Interviewer: What is the target, and where does the antibody sit?

Designer: It is a peptidylprolyl isomerase, or one domain of it. The site combines an aromatic-rich hollow with neighboring loops. All structures here are models, and every statement about binding is a prediction drawn from them, not a measurement.

Interviewer: The target sequence is: MGVPQLDGLEVVVLAEGTGTRETKRGDQIEVHYTGTLLDGTKFDSSRDPNRGDPLAFKVGSGQVIKGWDEGLLGMKVGEKRKLTISPELAYGNQAVGPIIKANSTLVFDTELVNIK

The starting antibody Fv is: VH: DVQLQESGPSLVKPSQTLSLTCSVTGDSSTGGTLSWIRKFPGNRLEYMGYVLFSGSTYYNPSLKSRISITRDTSKNQYYLDLNSVTTEDTATYYCANFNYDYWGQGTLVTVSA VL: DIVLTQSPATLSVTPGNSVSLSCRASQSVSSNLHWYQQKSHESPRLLIKYASTLESGIPSRFSGSGSGTDFTLSINSVETEDFGMYFCQQSYGSLFTFGGGTKLEIK

Predicted starting complex, target first:
């Protein structure tokens, strides 16, 4: 299948994955990520020293922001994607914690670690 | 549609830990984020904090030493722990999605000896 | 903390008349101000988001206006099901806060 198409979501494949299985809605997956604002300010990462484990969730089921639920479909294990996500597919006009201001575009470097 | 339901004890003794669960069901979602709000006798609402889909949290500073909000991604459940409660923690406790357009029914917790 | 002050504390109205409820913020919250209705024994219900955007399913007799520090919820031609508590809430700061509420009651 391949890279999803959706207004407000930009997907850039940074590294290809392997095998034939691609993520589909409802799959339990594990993902490493680093999230930044457009200016590069980091707000969260699964790779921080006090973490290290990938985030596990059911993709396409609303357990994560909509930009992730759509942007992480069609991924093969080992694939890396850069997701640029408009506020409408993230947190909208609402501040989140000390770093994410209202109406922020979010950027995620992601790596698919596993499809369970 | 999203459905939220709080569960837990209705009576907690002073100095104990109040522990509540918010169960989320339905085909739409909270985006993996969830807030806890409480309403005191006298109708005052207090925002307690939230947890993001990643597990990152933000807490009301007045509660920061006593509060923990966590998430179990496999069960789509969210948890509130409030330590060292006093009678001033008697309130109706609500979970709500981050945008506050879906709220649980609320659960009254009384702190009494 | 951003303090939200609602006025009046209680507003008595005859059904069919129109009313306005005030929410004043201690500092600018831009348009990040939301309005809720809460009836006895019910959870709060979102009416207006971002100062003026009507939530889906809310009757058009509800409207919101304002920005910065001064906000108004208006109810045109109050109906009997509208009686209850009304709260404003801001999402501009890291700590979300609620106003003290306005009770709308039958005159």
């Amino acid at each position: 299948m391949g890279v999803p198409q959706l207004d407000g979501l930009e997907v850039v494949v940074l590294a290809e994955g392997t095998g034939t299985r691609e993520t589909k809605r409802g799959d339990q997956i594990e993902v490493h990520y680093t999230g930044t604002l457009l200016d590069g300010t980091k707000f969260d990462s699964s790779r921080d020293p006090n973490r290290g484990d990938p985030l596990a969730f059911k993709v396409g089921s609303g357990q994560v922001i909509k930009g992730w639920d759509e942007g992480l479909l069609g991924m093969k294990v080992g694939e890396k994607r850069k997701l640029t996500i408009s506020p409408e597919l993230a947190y909208g006009n609402q501040a989140v914690g000390p770093i994410i201001k209202a109406n922020s575009t979010l950027v995620f470097d992601t790596e698919l670690v596993n499809i369970k | 549609d999203v459905q939220l339901q709080e569960s837990g004890p209705s009576l907690v003794k002073p100095s104990q830990t109040l522990s509540l669960t918010c169960s989320v069901t339905g085909d739409s979602s909270t985006g993996g984020t969830l807030s806890w709000i409480r309403k005191f006798p006298g109708n005052r609402l207090e925002y307690m904090g939230y947890v993001l889909f990643s597990g990152s949290t933000y807490y009301n500073p007045s509660l920061k030493s006593r509060i923990s909000i966590t998430r179990d991604t496999s069960k789509n459940q969210y948890y509130l722990d409030l330590n060292s409660v006093t009678t001033e923690d008697t309130a109706t406790y609500y979970c709500a999605n981050f945008n506050y357009d879906y709220w649980g029914q609320g659960t009254l917790v009384t702190v009494s000896a | 903390d951003i303090v939200l002050t609602q006025s009046p504390a209680t507003l008595s109205v005859t059904p069919g008349n129109s009313v306005s409820l005030s929410c004043r913020a201690s500092q600018s919250v831009s348009s990040n101000l939301h309005w809720y209705q809460q009836k006895s024994h019910e959870s709060p219900r979102l009416l207006i988001k971002y100062a003026s955007t009507l939530e889906s399913g809310i009757p058009s007799r509800f409207s919101g206006s304002g920005s910065g520090t001064d906000f108004t919820l208006s109810i045109n031609s109050v109906e009997t099901e509208d009686f209850g508590m009304y709260f404003c809430q801001q999402s501009y700061g890291s700590l979300f806060t609620f106003g003290g509420g306005t009770k709308l009651e039958i005159k």

H: and L: mark heavy and light chain residues, numbered sequentially along each chain; unprefixed residues are the target's. What does H:Phe98 to Met, in CDR-H3, do?

Designer: It is expected to reduce affinity. Phe packs against Gln94 and hydrogen-bonds to it through its backbone. Met reaches Val96 too but loses that bond, and its flexibility may also cost something.

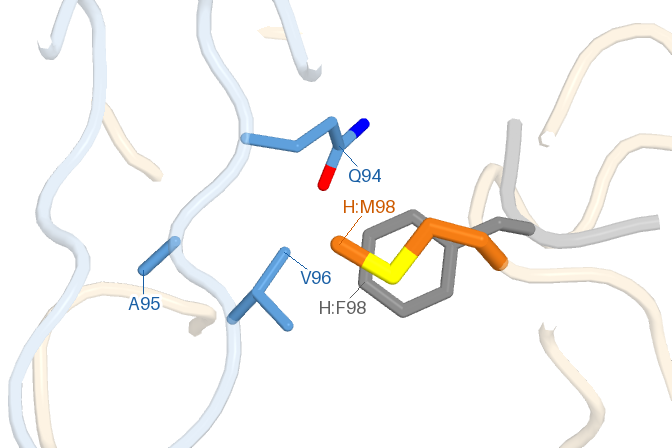
H:Phe98 to Met near Gln94 and Val96, with the old side chain gray, the new one orange and target residues blue. These views use one predicted model apiece and draw its polar contacts as dashes; the discussion ignores those that don't recur across predictions.

Interviewer: And H:Tyr50 to Phe, in CDR-H2?

Designer: Predicted binding is essentially unchanged. The ring still lies against Val96 and Gly97, so the lost hydrogen bond to the Gly97 backbone seems dispensable.

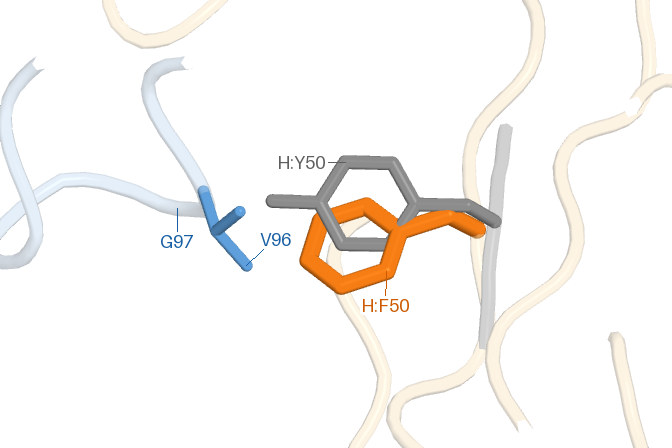
H:Tyr50 to Phe beside Val96 and Gly97.

Interviewer: What about H:Phe53 to Ile, in the same loop?

Designer: That is predicted to diminish binding sharply. Phe nestles among Leu55, Val64, Ile65 and Trp68, while Ile yields no reliable model of the complex. Being hydrophobic is apparently not enough.

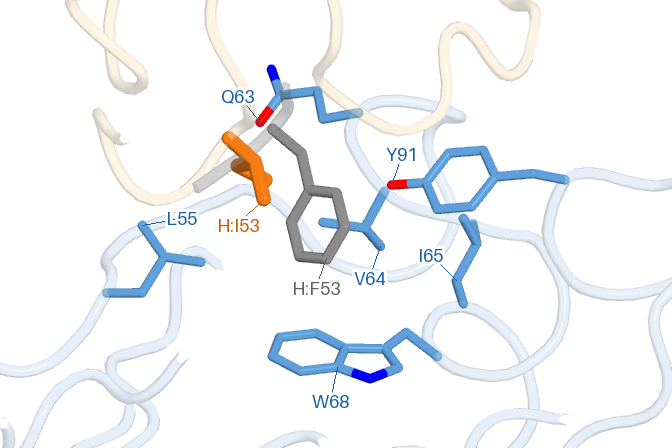
H:Phe53 to Ile among Leu55, Val64, Ile65 and Trp68.

Interviewer: And H:Phe53 to Ser?

Designer: Predicted binding is greatly reduced, again with no trustworthy placement. Both substitutions suggest that this nonpolar patch needs a broad ring to cover it.

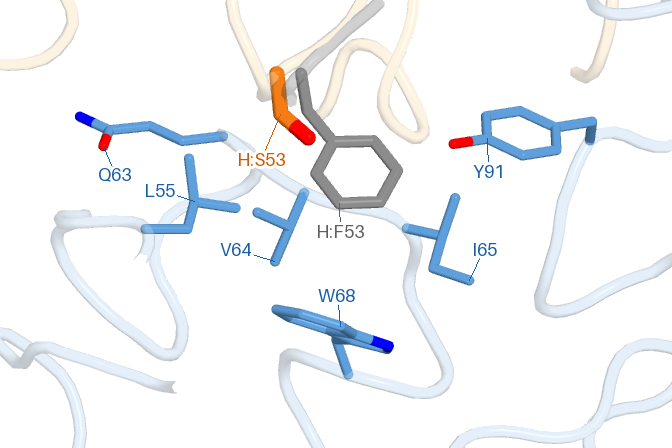
H:Phe53 to Ser among Leu55, Val64, Ile65 and Trp68.

Interviewer: How does H:Phe98 to Tyr with H:Asn99 to Glu fare?

Designer: The pair is expected to reduce affinity severely. Originally H:Phe98 engages Gln94 and H:Asn99 only grazes it. The mutant's position is uncertain, and I cannot separate the added hydroxyl from the added charge.

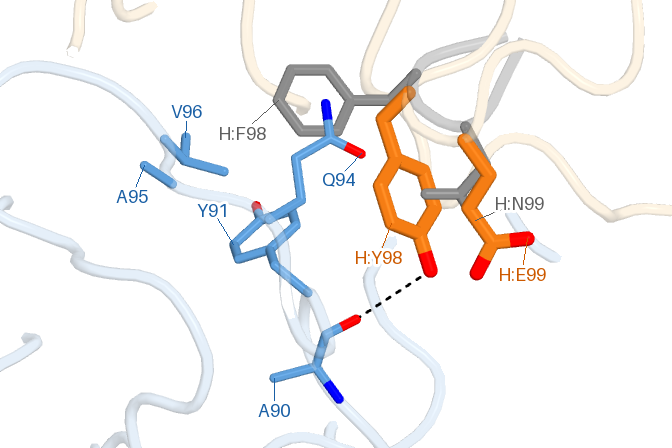
H:Phe98 to Tyr and H:Asn99 to Glu near Tyr91, Gln94 and Val96.

Interviewer: What happens with H:Gly31 to Ile, in CDR-H1?

Designer: Predicted binding is much reduced. Gly makes a backbone-to-backbone hydrogen bond with Gly62, whereas Ile gives no dependable complex. A branched side chain may prevent such a close approach.

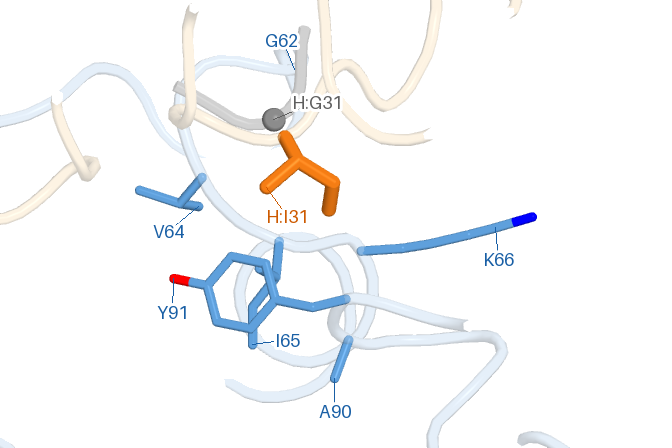
H:Gly31 to Ile near Gly62, Val64 and Ile65.

Interviewer: And H:Ser54 to Trp, in CDR-H2?

Designer: It is predicted to boost binding greatly. Trp retains Ser's hydrogen bond to Asp44 and backbone bond to Arg51, and adds packing against Tyr33, Phe43, Asp44, Tyr91 and Ile100. The indole probably fills space that Ser leaves empty, outweighing H:Tyr50's lost contact with Val96. This becomes the parent sequence, the best so far, on which later rounds build.

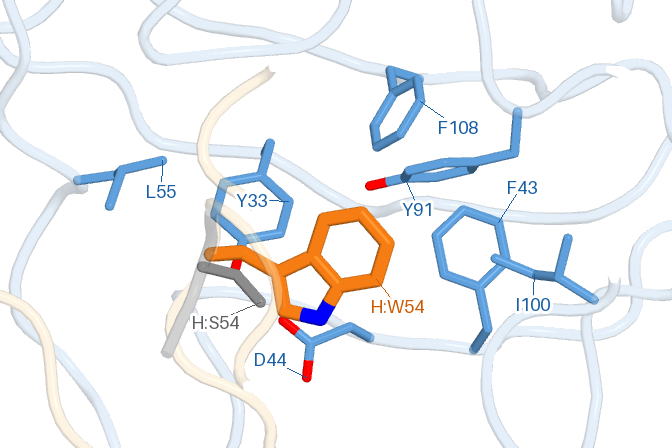
H:Ser54 to Trp among Tyr33, Phe43, Asp44, Tyr91 and Ile100.

Interviewer: What does H:Gly32 to Tyr do?

Designer: Predicted binding is markedly reduced. Tyr packs against Val64, Ile65 and Tyr91, but Gly's backbone bonds to Gly62 and Gln63 disappear, as does H:Phe98's contact with Val96. The bulk plausibly displaces CDR-H1.

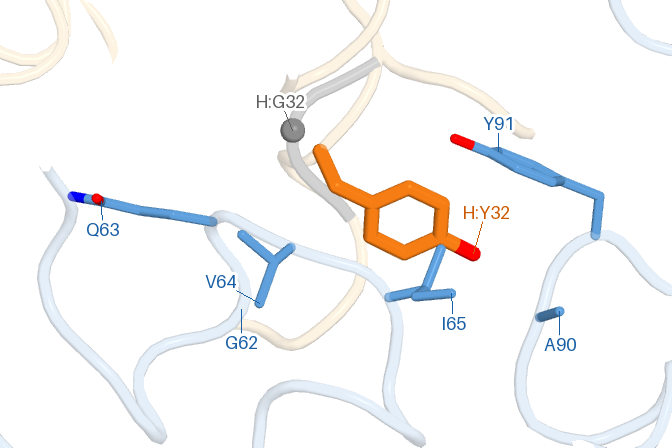
H:Gly32 to Tyr near Gly62, Gln63, Val64, Ile65 and Tyr91.

Interviewer: And H:Trp54 to Arg?

Designer: That is expected to reduce affinity drastically, and no convincing complex emerges. Despite nearby Asp44, the hollow that Trp occupies is largely aromatic and probably accommodates a charge poorly.

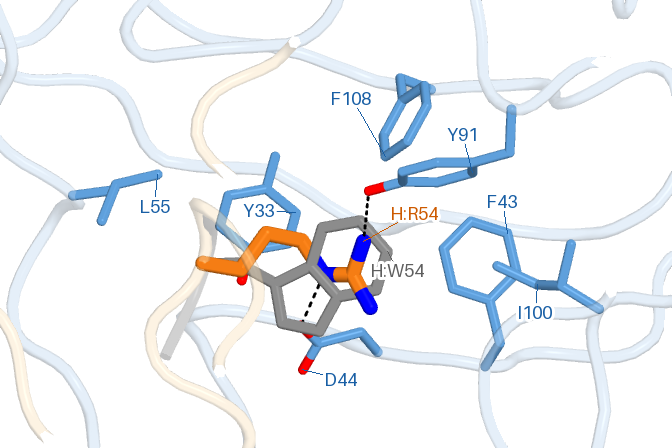
H:Trp54 to Arg among Tyr33, Phe43, Asp44 and Tyr91.

Interviewer: How about H:Phe98 to Leu?

Designer: Predicted binding is about the same, so the parent sequence stays. Leu keeps the packing with Tyr91 and Gln94 but loses Val96, while L:Ser91 gains a backbone bond to Gln94. A ring appears optional here, although Met suggests that not every hydrophobe serves.

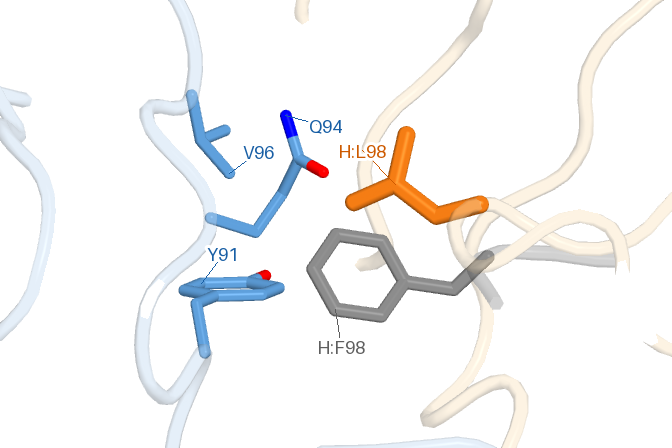
H:Phe98 to Leu beside Tyr91, Gln94 and Val96.

Interviewer: And H:Gly32 to Ile?

Designer: It is predicted to diminish binding substantially. Ile touches Val64 and Ile65, and H:Leu52 reaches Tyr91, but the bonds to Gly62 and Gln63 vanish. As with Tyr, new packing seems a poor trade for backbone pairing.

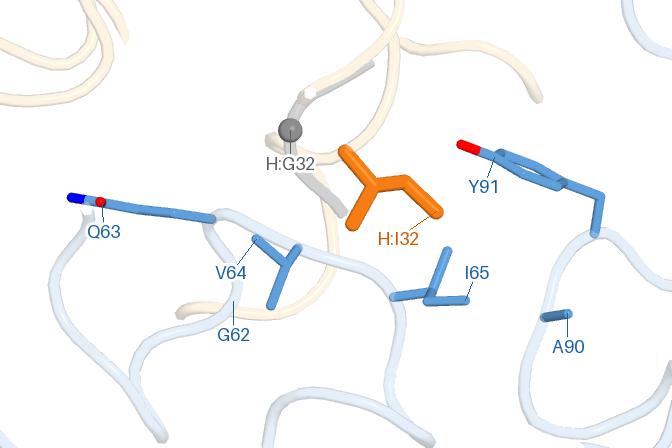
H:Gly32 to Ile near Gly62, Gln63, Val64 and Ile65.

Interviewer: What about H:Trp54 to Leu with L:Asn32 to Gln, in CDR-L1?

Designer: Together they are expected to reduce affinity greatly. Leu stays in the hollow, exchanging Tyr91 and Ile100 for Trp68 and Phe108, and loses the Asp44 hydrogen bond. Gln preserves Asn's bond to the Asn93 backbone. I suspect Leu, but this round cannot isolate it.

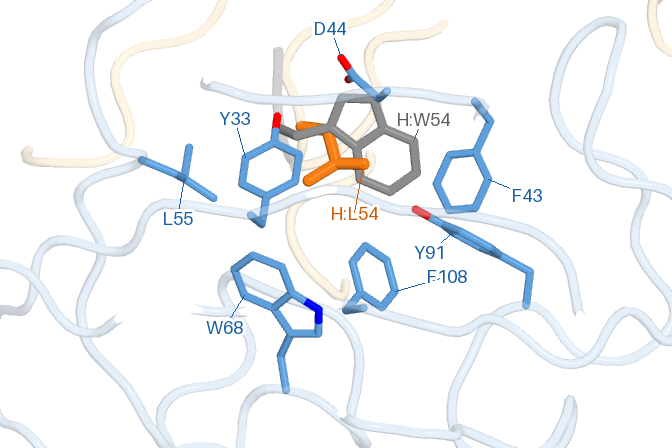
H:Trp54 to Leu among Tyr33, Phe43, Asp44, Trp68 and Phe108.

Interviewer: And H:Tyr50 to Ser with L:Asn32 to Tyr?

Designer: Predicted binding is reduced. Ser loses the bond to Gly97 and finds no stable contact, while L:Tyr32 swaps the Asn93 bond for packing on Ala102. H:Thr33 reaches Tyr91, but H:Phe98 leaves Gln94 and Val96, and framework H:Thr73 loses its bond to Ala56. Either mutation could be responsible.

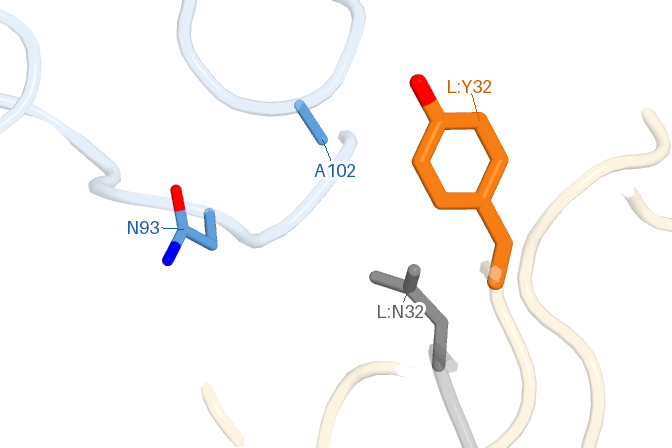
L:Asn32 to Tyr near Asn93 and Ala102.

Interviewer: What does L:Asn32 to His do?

Designer: It is expected to enhance affinity and joins the parent sequence. His keeps the bond to the Asn93 backbone, and L:Ser91 gains a backbone bond to Gln94. That bond also appears with H:Leu98 without a net benefit, so the contacts offer only a partial explanation.

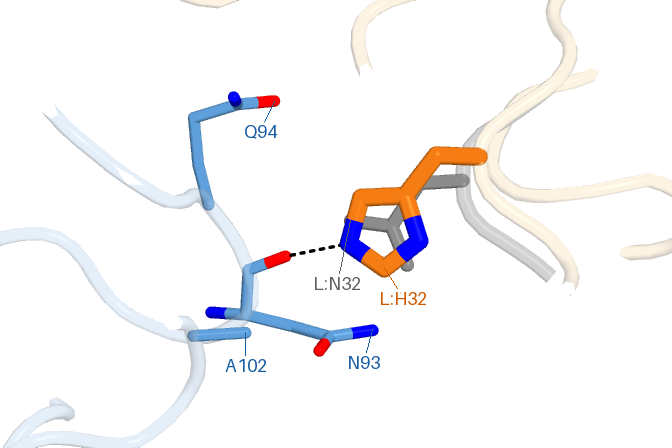
L:Asn32 to His near Asn93, Gln94 and Ala102.

Interviewer: And L:Tyr50 to His, in CDR-L2?

Designer: This is predicted to diminish binding considerably. His packs on Asn93 as Tyr does and adds a hydrogen bond to it, yet L:Ser91 loses both its bonds to Gln94. The larger ring may help position this target loop against the light chain.

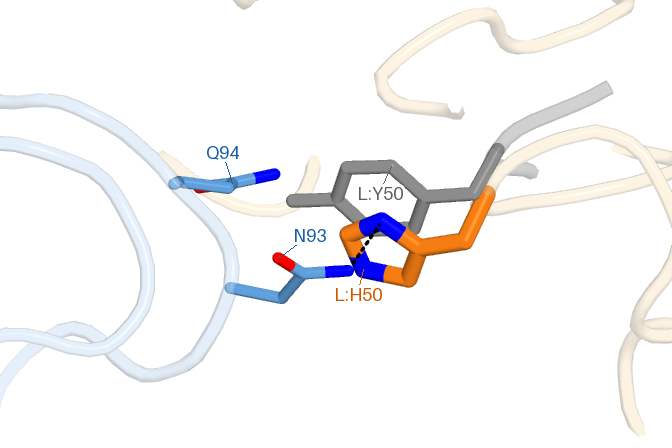
L:Tyr50 to His beside Asn93 and Gln94.

Interviewer: How does H:Ser28 to Gly with H:Asn99 to Phe fare?

Designer: Predicted binding is improved, and both enter the parent sequence. Neither original residue holds a lasting contact. Phe now packs against Tyr91 and Gln94, Gly brushes Ser61, and H:Thr30 gains a backbone bond with Gly62. Extra packing and a more pliable CDR-H1 could each contribute.

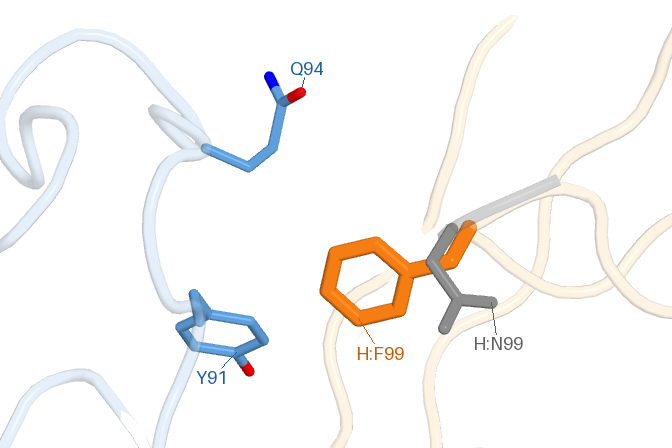
H:Asn99 to Phe beside Tyr91 and Gln94.

Interviewer: And H:Phe98 to Asn with L:Tyr50 to Asn?

Designer: Predicted binding is sharply reduced. H:Asn98 only skims Gln94, where Phe packs. L:Asn50 packs against and bonds to Asn93, but lacks Tyr's bonds to the Asn93 backbone and Gln94. L:Ser91 trades its Gln94 bonds for packing there and a backbone bond with Ala95, L:His32 reaches Ala102, and H:Thr73 releases Ala56. The interface seems to shift, though neither mutation can be singled out.

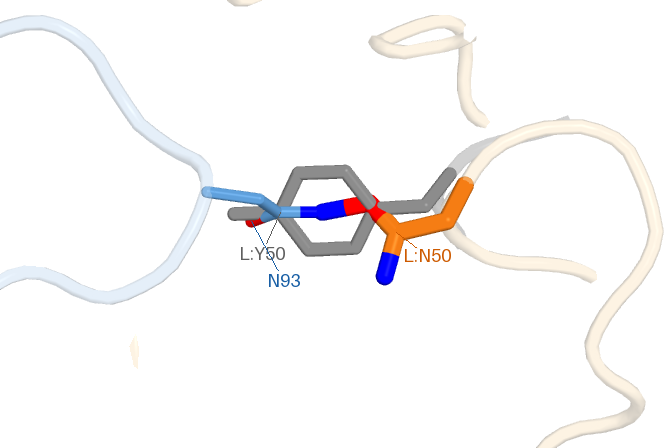
L:Tyr50 to Asn near Asn93, with the old binder superimposed on the new pose.

Interviewer: Which design comes out best overall?

Designer: The one carrying H:Ser28 to Gly, H:Ser54 to Trp, H:Asn99 to Phe and L:Asn32 to His. Its interface is modeled with confidence, and its predicted binding is greatly improved over the start.

Its sequence is: VH: DVQLQESGPSLVKPSQTLSLTCSVTGDGSTGGTLSWIRKFPGNRLEYMGYVLFWGSTYYNPSLKSRISITRDTSKNQYYLDLNSVTTEDTATYYCANFFYDYWGQGTLVTVSA VL: DIVLTQSPATLSVTPGNSVSLSCRASQSVSSHLHWYQQKSHESPRLLIKYASTLESGIPSRFSGSGSGTDFTLSINSVETEDFGMYFCQQSYGSLFTFGGGTKLEIK

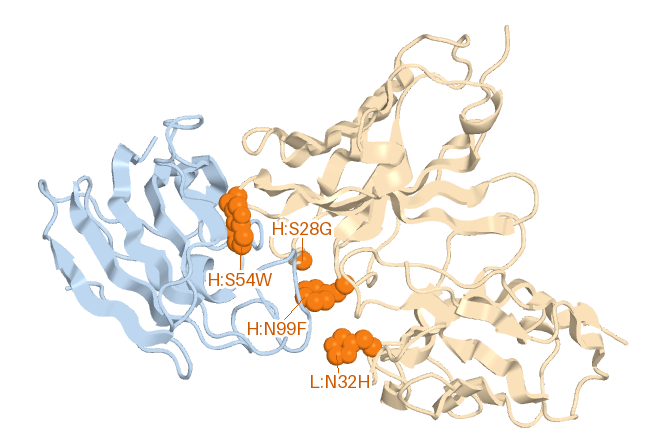
The whole final complex, with the target pale blue, the antibody pale orange and side chains that differ from the start as orange spheres.

Interviewer: So what does this target want from a binder?

Designer: The predictions favor two aromatic anchors in CDR-H2: H:Phe53 against Leu55, Val64, Ile65 and Trp68, and H:Trp54 among Tyr33, Phe43 and Tyr91. They favor glycine at H:31 and H:32, where the backbone pairs with Gly62 and Gln63.

Along the loop from Tyr91 to Gly97, they favor Phe or Leu at H:98 and, more tentatively, Phe at H:99, with Tyr or Phe acceptable at H:50. The light chain does best with L:His32 and L:Tyr50 at Asn93, and L:Ser91 bonded to Gln94.

They disfavor smaller or charged replacements for the anchors, bulk at those glycines, and new contacts gained at the expense of the hydrogen bonds to Gly62, Gln63 and Gln94.